Biochemist: The target is a type II toxin-antitoxin system RelE/ParE family toxin from Actinomycetes: MSPDWHWEYDPDHDHVAGGLPAHVVAEVERLAGQLVELANTGIDVSDLGNGPRPGGLRRMDAAGGWFYFLVAPRAPLIIVVRIVPPFDAL

The starting minibinder is: EKGFYYEFWNKAMSQIERLYLLGKIEEAKKLAEEYMKIFKENSDLDEYFKQYSFYFEDVYEMFFNQ

Structural biologist: All structures and binding outcomes here are computed predictions, not measurements.

Biochemist: The first step edits the binder with L22K and V59W. Leu22 rests on target Phe87, while Val59 grazes target Leu57 and Tyr68. What is the predicted effect on binding?

Structural biologist: Decline. Trp59 packs against Tyr68, but Lys22 leaves Phe87, perhaps because its charge suits that ring less well. Only improvements carry forward, so the starting design remains the parent sequence.

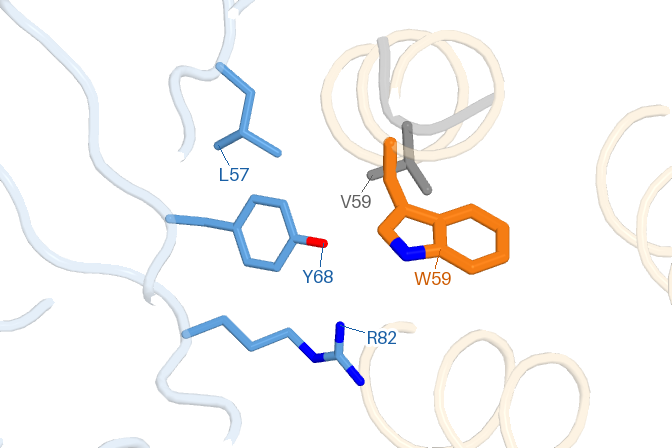
V59W near target Leu57, Tyr68 and Arg82, with the old side chain gray, the new one orange and target residues blue. Only one of the repeated predictions is pictured each time, with dashes for its possible hydrogen bonds; the text goes by what most predictions agree on, which may be fewer bonds.

Biochemist: Next come Y6Q and Y55F. Tyr6 touches target Pro11, His15 and Val16 and hydrogen-bonds to Val81's backbone; Tyr55 touches target Leu57, Leu70 and Val81. Is this worth synthesizing for tighter binding?

Structural biologist: No, it is predicted to bind far worse. Gln6 loses Val16 and the hydrogen bond, and Phe55 loses Val81. Either edit could be responsible.

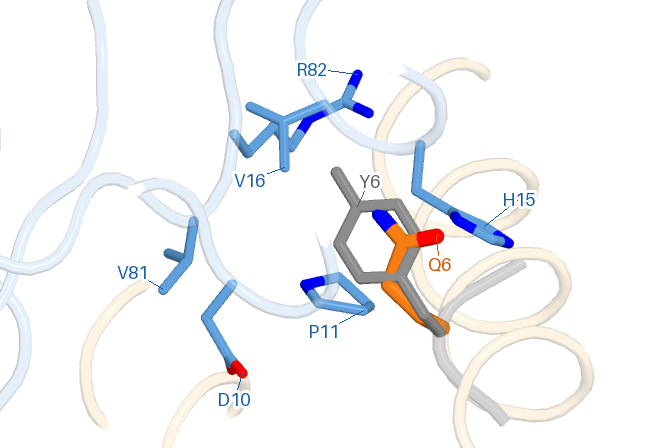
Y6Q beside target Pro11, His15, Val16 and Val81.

Biochemist: Would N10Y with D58I be worth keeping? Asn10 hydrogen-bonds to target Arg82. Asp58 nestles against target Pro52, salt-bridges Arg53 and hydrogen-bonds to Leu57's backbone.

Structural biologist: No, predicted binding declines sharply. Both replacements still touch the target, but their polar bonds disappear, and packing alone apparently cannot compensate.

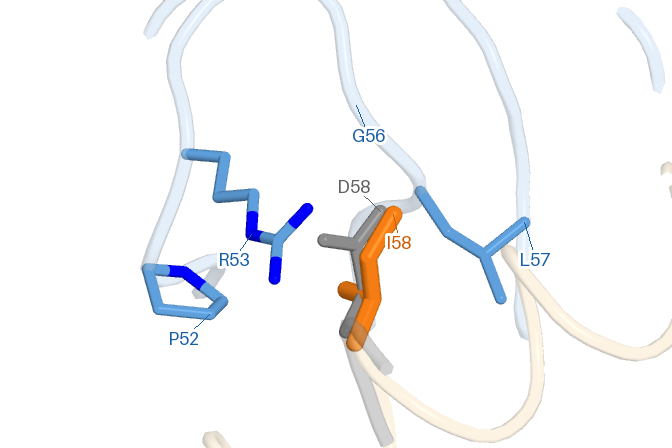
D58I beside target Pro52, Arg53 and Leu57.

Biochemist: Rate M13L with R18M for affinity. Met13 lies against target Tyr68 and Arg82, and Arg18 skims target Phe87.

Structural biologist: Null, by prediction. Leu13 keeps only Arg82, and Met18 settles onto Phe87 as binder Leu21 leaves it. Gains and losses may cancel.

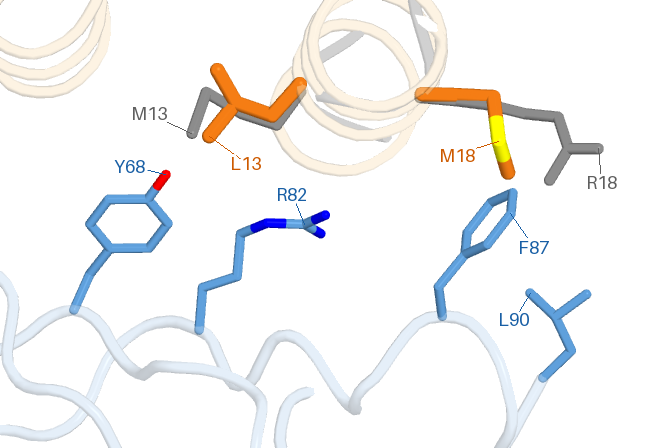
M13L and R18M with target Tyr68, Arg82 and Phe87.

Biochemist: With N10Y and L21F, does the binder hold on as well? Asn10 bonds to target Arg82, and Leu21 contacts target Trp66 and Phe87.

Structural biologist: Yes, about as well in the model. Tyr10 packs against Arg82, and Phe21 keeps only Phe87. Since N10Y is tolerated here, D58I looks the likelier cause of the earlier drop.

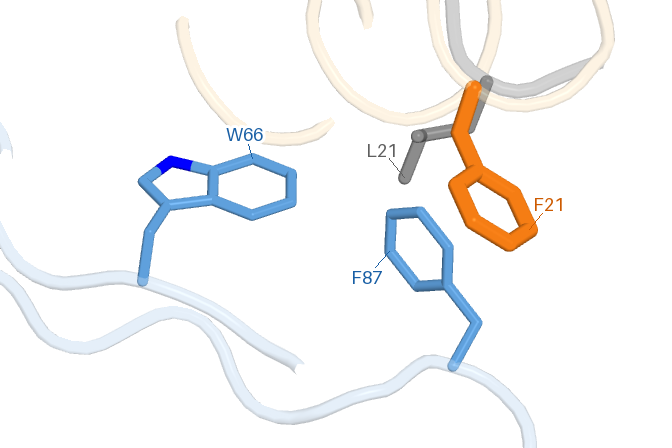
L21F beside target Trp66 and Phe87.

Biochemist: Y6N and D58L replace Tyr6, bonded to target Val81, and Asp58, bonded to target Arg53 and Leu57. What is the consequence, briefly?

Structural biologist: A large predicted decline. No reliable binding pose emerges, so I cannot describe new contacts. Removing two anchors together may explain it.

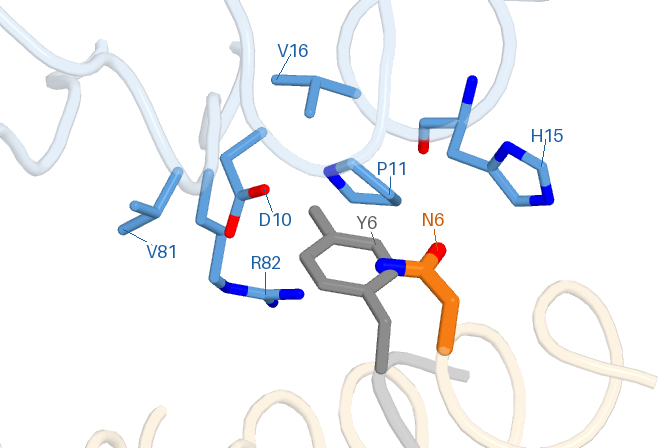
Y6N with target Pro11, His15, Val16 and Val81.

Biochemist: Is N10Y with D58S worth making? Again, Asn10 bonds to target Arg82, and Asp58 to target Arg53 and Leu57.

Structural biologist: No, expect much weaker binding. Tyr10 lies on Arg82, and Ser58 keeps the Leu57 backbone bond but loses Pro52 and Arg53. That suggests the hydrogen bond is insufficient without aspartate's negative charge.

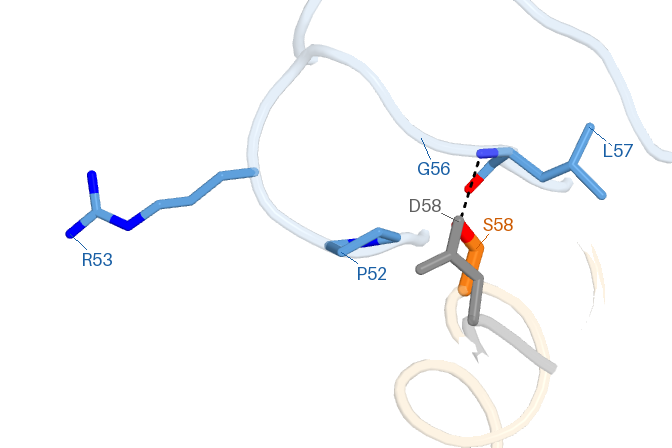
D58S beside target Arg53, Gly56 and Leu57.

Biochemist: Would you keep K2R with S14T? Lys2 salt-bridges target Asp10, and Ser14 just reaches target Arg82.

Structural biologist: No, modelled binding declines. Arg2 keeps the bridge and adds packing and a backbone hydrogen bond at target Pro11, while Thr14 bonds to Arg82. These contacts don't explain the loss.

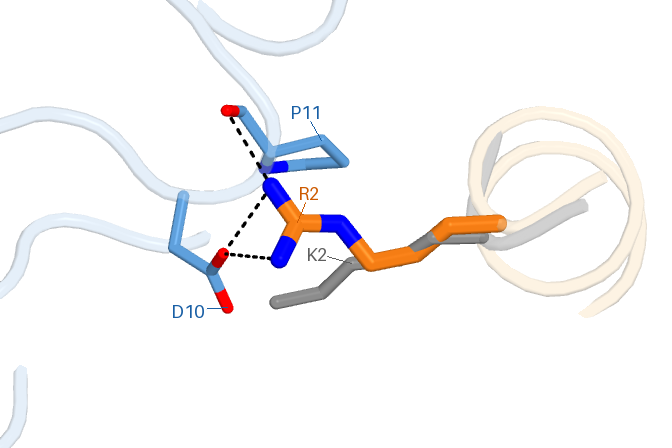
K2R beside target Asp10 and Pro11.

Biochemist: Rate E17D with E61F. Glu17 touches target Trp66, hydrogen-bonds to Tyr68 and salt-bridges Arg82; Glu61 rests on target Pro52.

Structural biologist: Strongly negative for predicted affinity. Phe61 retains Pro52, but Asp17 keeps only the salt bridge. One carbon shorter, aspartate probably cannot reach all of glutamate's partners, though E61F may contribute.

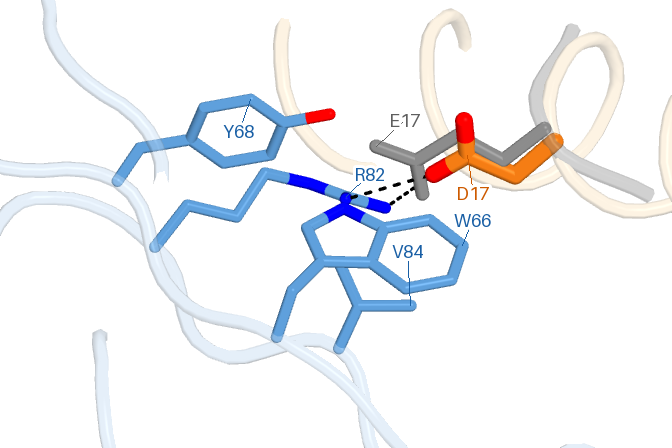
E17D beside target Trp66, Tyr68 and Arg82.

Biochemist: Sum up W9A with E17W. Trp9 lies against target Val81 and Arg82, and Glu17 links target Trp66, Tyr68 and Arg82.

Structural biologist: A steep computed decline, with no dependable pose. Alanine removes a broad packing surface, and tryptophan puts bulk where a charge was; either could disrupt docking.

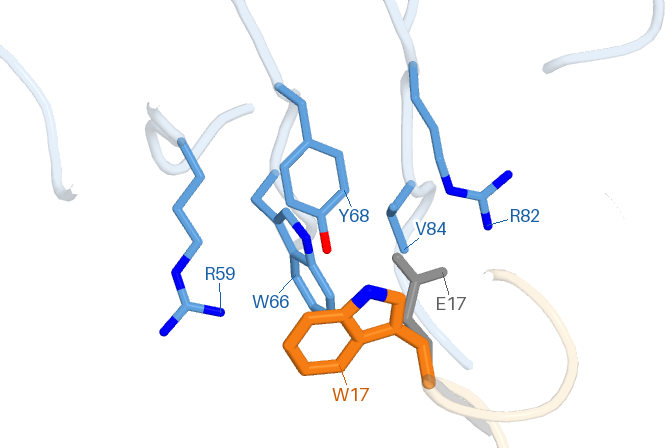
E17W, laid onto the parent sequence's pose, with target Trp66, Tyr68 and Arg82.

Biochemist: Is R18W with M62V worth synthesizing? Arg18 grazes target Phe87, while Met62 stretches across target Pro52, Leu57, Arg58, Arg59 and Tyr68.

Structural biologist: No, predicted binding is far weaker. Val62 touches target Asn50, Gly51 and Arg59 instead. Trp18 takes up Phe87 as binder Leu21 and Leu22 lose it. Valine may be too small, or tryptophan may crowd out its neighbours.

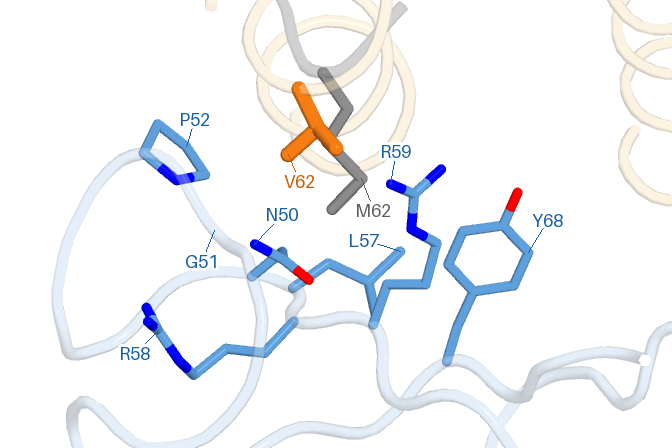
M62V among target Asn50, Gly51, Pro52, Arg59 and Tyr68.

Biochemist: Would Y6I with R18W be worth adopting? Tyr6 meets target Pro11, His15, Val16 and Val81; Arg18 skims target Phe87.

Structural biologist: No, computed binding falls steeply. Trp18 reaches target Phe87 and Leu90, but Ile6 keeps only Pro11. Losing tyrosine's reach is a plausible cause, although R18W remains suspect too.

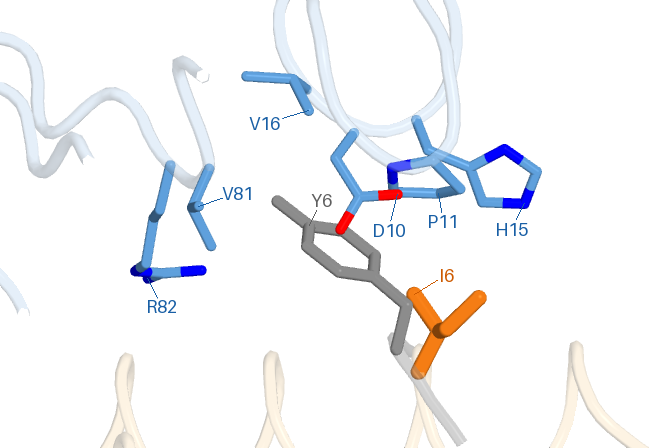
Y6I with target Pro11, His15, Val16 and Val81.

Biochemist: How do you rate Y6F with V59L? Tyr6 packs against the target and bonds to its Val81 backbone; Val59 brushes target Leu57 and Tyr68.

Structural biologist: Strongly negative, the prediction says. Phe6 preserves packing with target Pro11, His15 and Val16 but lacks the hydrogen bond, and Leu59 hardly reaches Tyr68. This points to tyrosine's hydroxyl without isolating it.

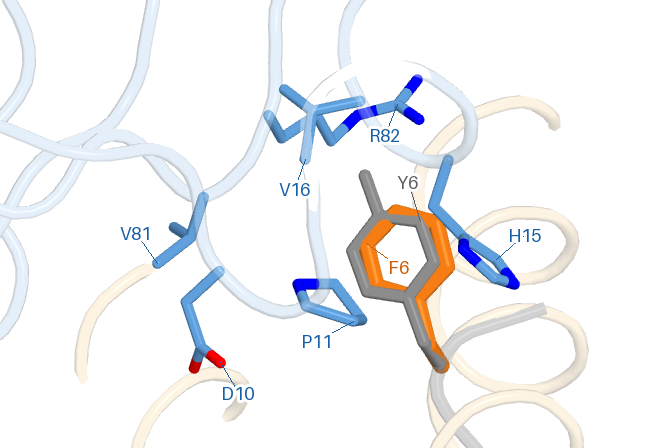
Y6F beside target Pro11, His15, Val16 and Val81.

Biochemist: Does the binder hold on as well with N10E and E17W? Asn10 and Glu17 both engage target Arg82, and Glu17 also meets target Trp66 and Tyr68.

Structural biologist: No, its predicted hold is much weaker, and its placement uncertain. Both E17W variants lack a reliable pose, which implicates that edit, though neither tests it alone.

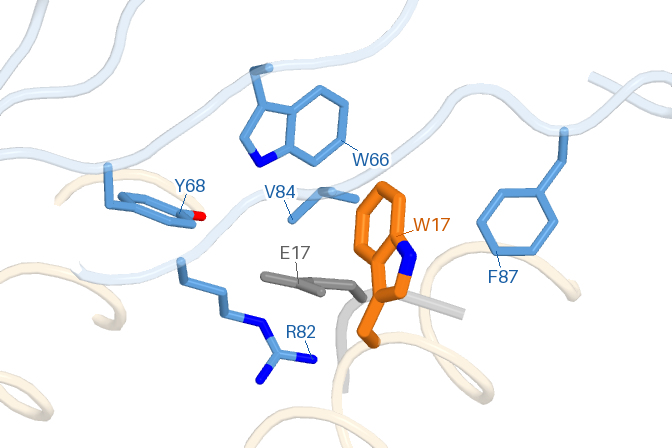
E17W with target Trp66, Tyr68, Arg82 and Val84.

Biochemist: Give me a verdict on the prediction on E7K with L21V. Glu7 touches target His15, and Leu21 touches target Trp66 and Phe87.

Structural biologist: Improvement. Both edits enter the parent sequence. Lys7 and Val21 keep the same partners, so the contacts neither explain the gain nor show which edit supplies it.

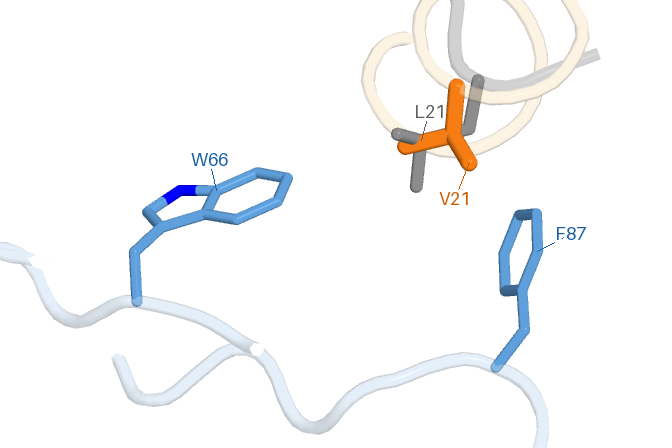
L21V beside target Trp66 and Phe87.

Biochemist: Is adding K2R and G3D worth a synthesis? Lys2 now touches target Pro11 besides bridging Asp10, and Gly3 grazes target His15.

Structural biologist: No, it is expected to bind worse. Arg2 keeps its partners and Asp3 hydrogen-bonds to His15. However, binder Lys7 loses His15, and binder Tyr6 loses packing with target Val16 and Val81, which may outweigh the new bond.

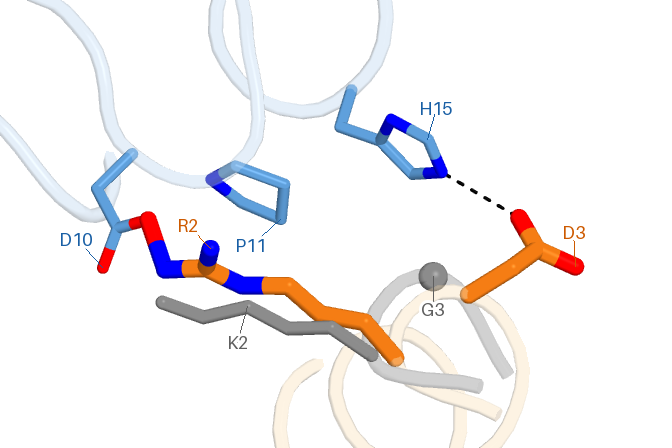
K2R and G3D with target Asp10, Pro11 and His15.

Biochemist: Would F4P with M13L be worth keeping? Phe4 makes no lasting target contact, and Met13 sits against target Tyr68 and Arg82.

Structural biologist: Yes, predicted binding improves, and both join the parent sequence. Pro4 stays off the interface, Leu13 keeps both partners, and binder Val59 gains Tyr68. Proline may suit the start of the helix, or leucine may fit better here; the contacts don't settle it.

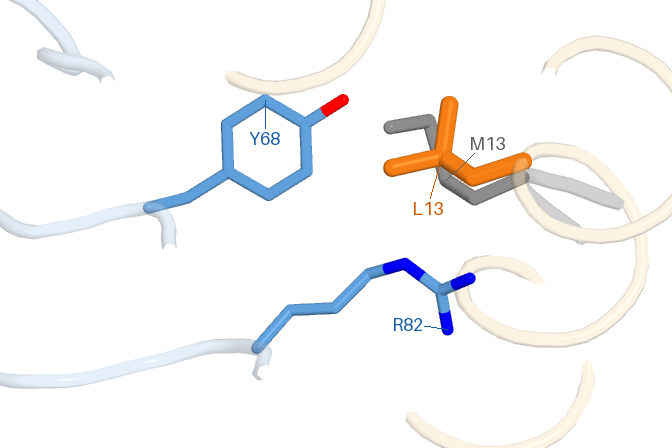
M13L beside target Tyr68 and Arg82.

Biochemist: Rate Q51F with D58L. Gln51 brushes target Asp10; Asp58 touches target Pro52 and bonds to Arg53 and Leu57.

Structural biologist: Strongly negative in the model, with no trustworthy pose. Leucine cannot form aspartate's salt bridge, a likely cause that fits every replacement tried there.

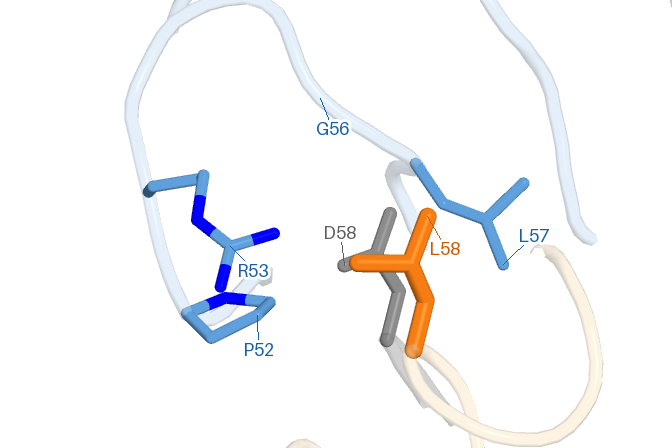
D58L with target Pro52, Arg53 and Leu57.

Biochemist: With E61D and M62I, does it still hold on as well? Glu61 touches target Pro52 and now salt-bridges Arg53; Met62 spans target Pro52, Leu57, Arg58, Arg59 and Tyr68.

Structural biologist: Yes, about as well by prediction, so the parent sequence stays. Asp61 keeps both interactions, and Ile62 covers target Asn50, Gly51, Pro52 and Arg59. Unlike valine, it retains Pro52, which may explain why it is tolerated.

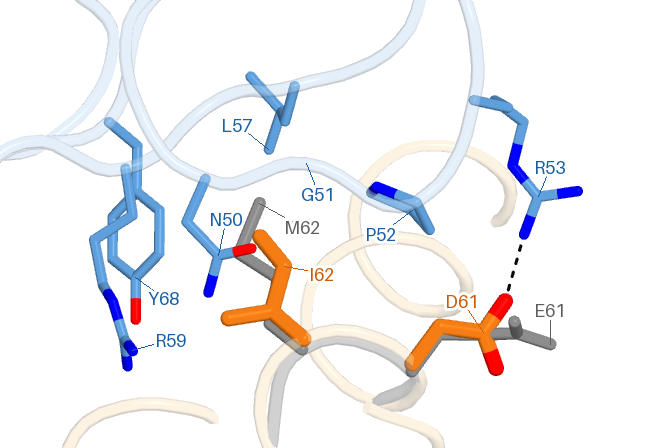
M62I and E61D with target Asn50, Gly51, Pro52, Arg53 and Arg59.

Biochemist: Which design is best overall?

Structural biologist: The one carrying F4P, E7K, M13L and L21V. It has a confidently modelled interface and is predicted to bind far better than the start: EKGPYYKFWNKALSQIERLYVLGKIEEAKKLAEEYMKIFKENSDLDEYFKQYSFYFEDVYEMFFNQ

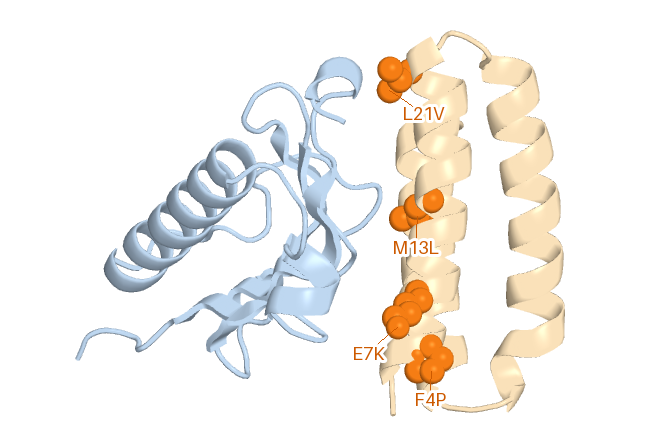
The final complex, with the target pale blue, the binder pale orange and side chains that differ from the start as orange spheres.

Biochemist: What does this target want from a binder?

Structural biologist: The predictions favor precise polar anchors surrounded by hydrophobic packing, though paired edits make each residue's role an inference. On the binder's first helix, they favor Tyr6, whose ring covers target Pro11, His15 and Val16 while its hydroxyl reaches Val81's backbone. They also favor Glu17, long enough to link target Tyr68 and Arg82. On the third helix, they favor Asp58, which bonds to target Arg53 and Leu57's backbone.

Around those anchors, the best model keeps aromatic Trp9 and Tyr55 against target Leu57, Leu13 against target Tyr68 and Arg82, and Val21 and Leu22 against target Phe87. Binder position 62 appears to accept methionine or isoleucine, and positions 10, 13 and 21 allow some variation.

The predictions argue against removing the hydroxyl at binder position 6, shortening or enlarging Glu17, or neutralizing Asp58. Variants with arginine at 2 or tryptophan at 18 also fare worse despite added contacts, so an extra contact alone is no reason to expect tighter binding.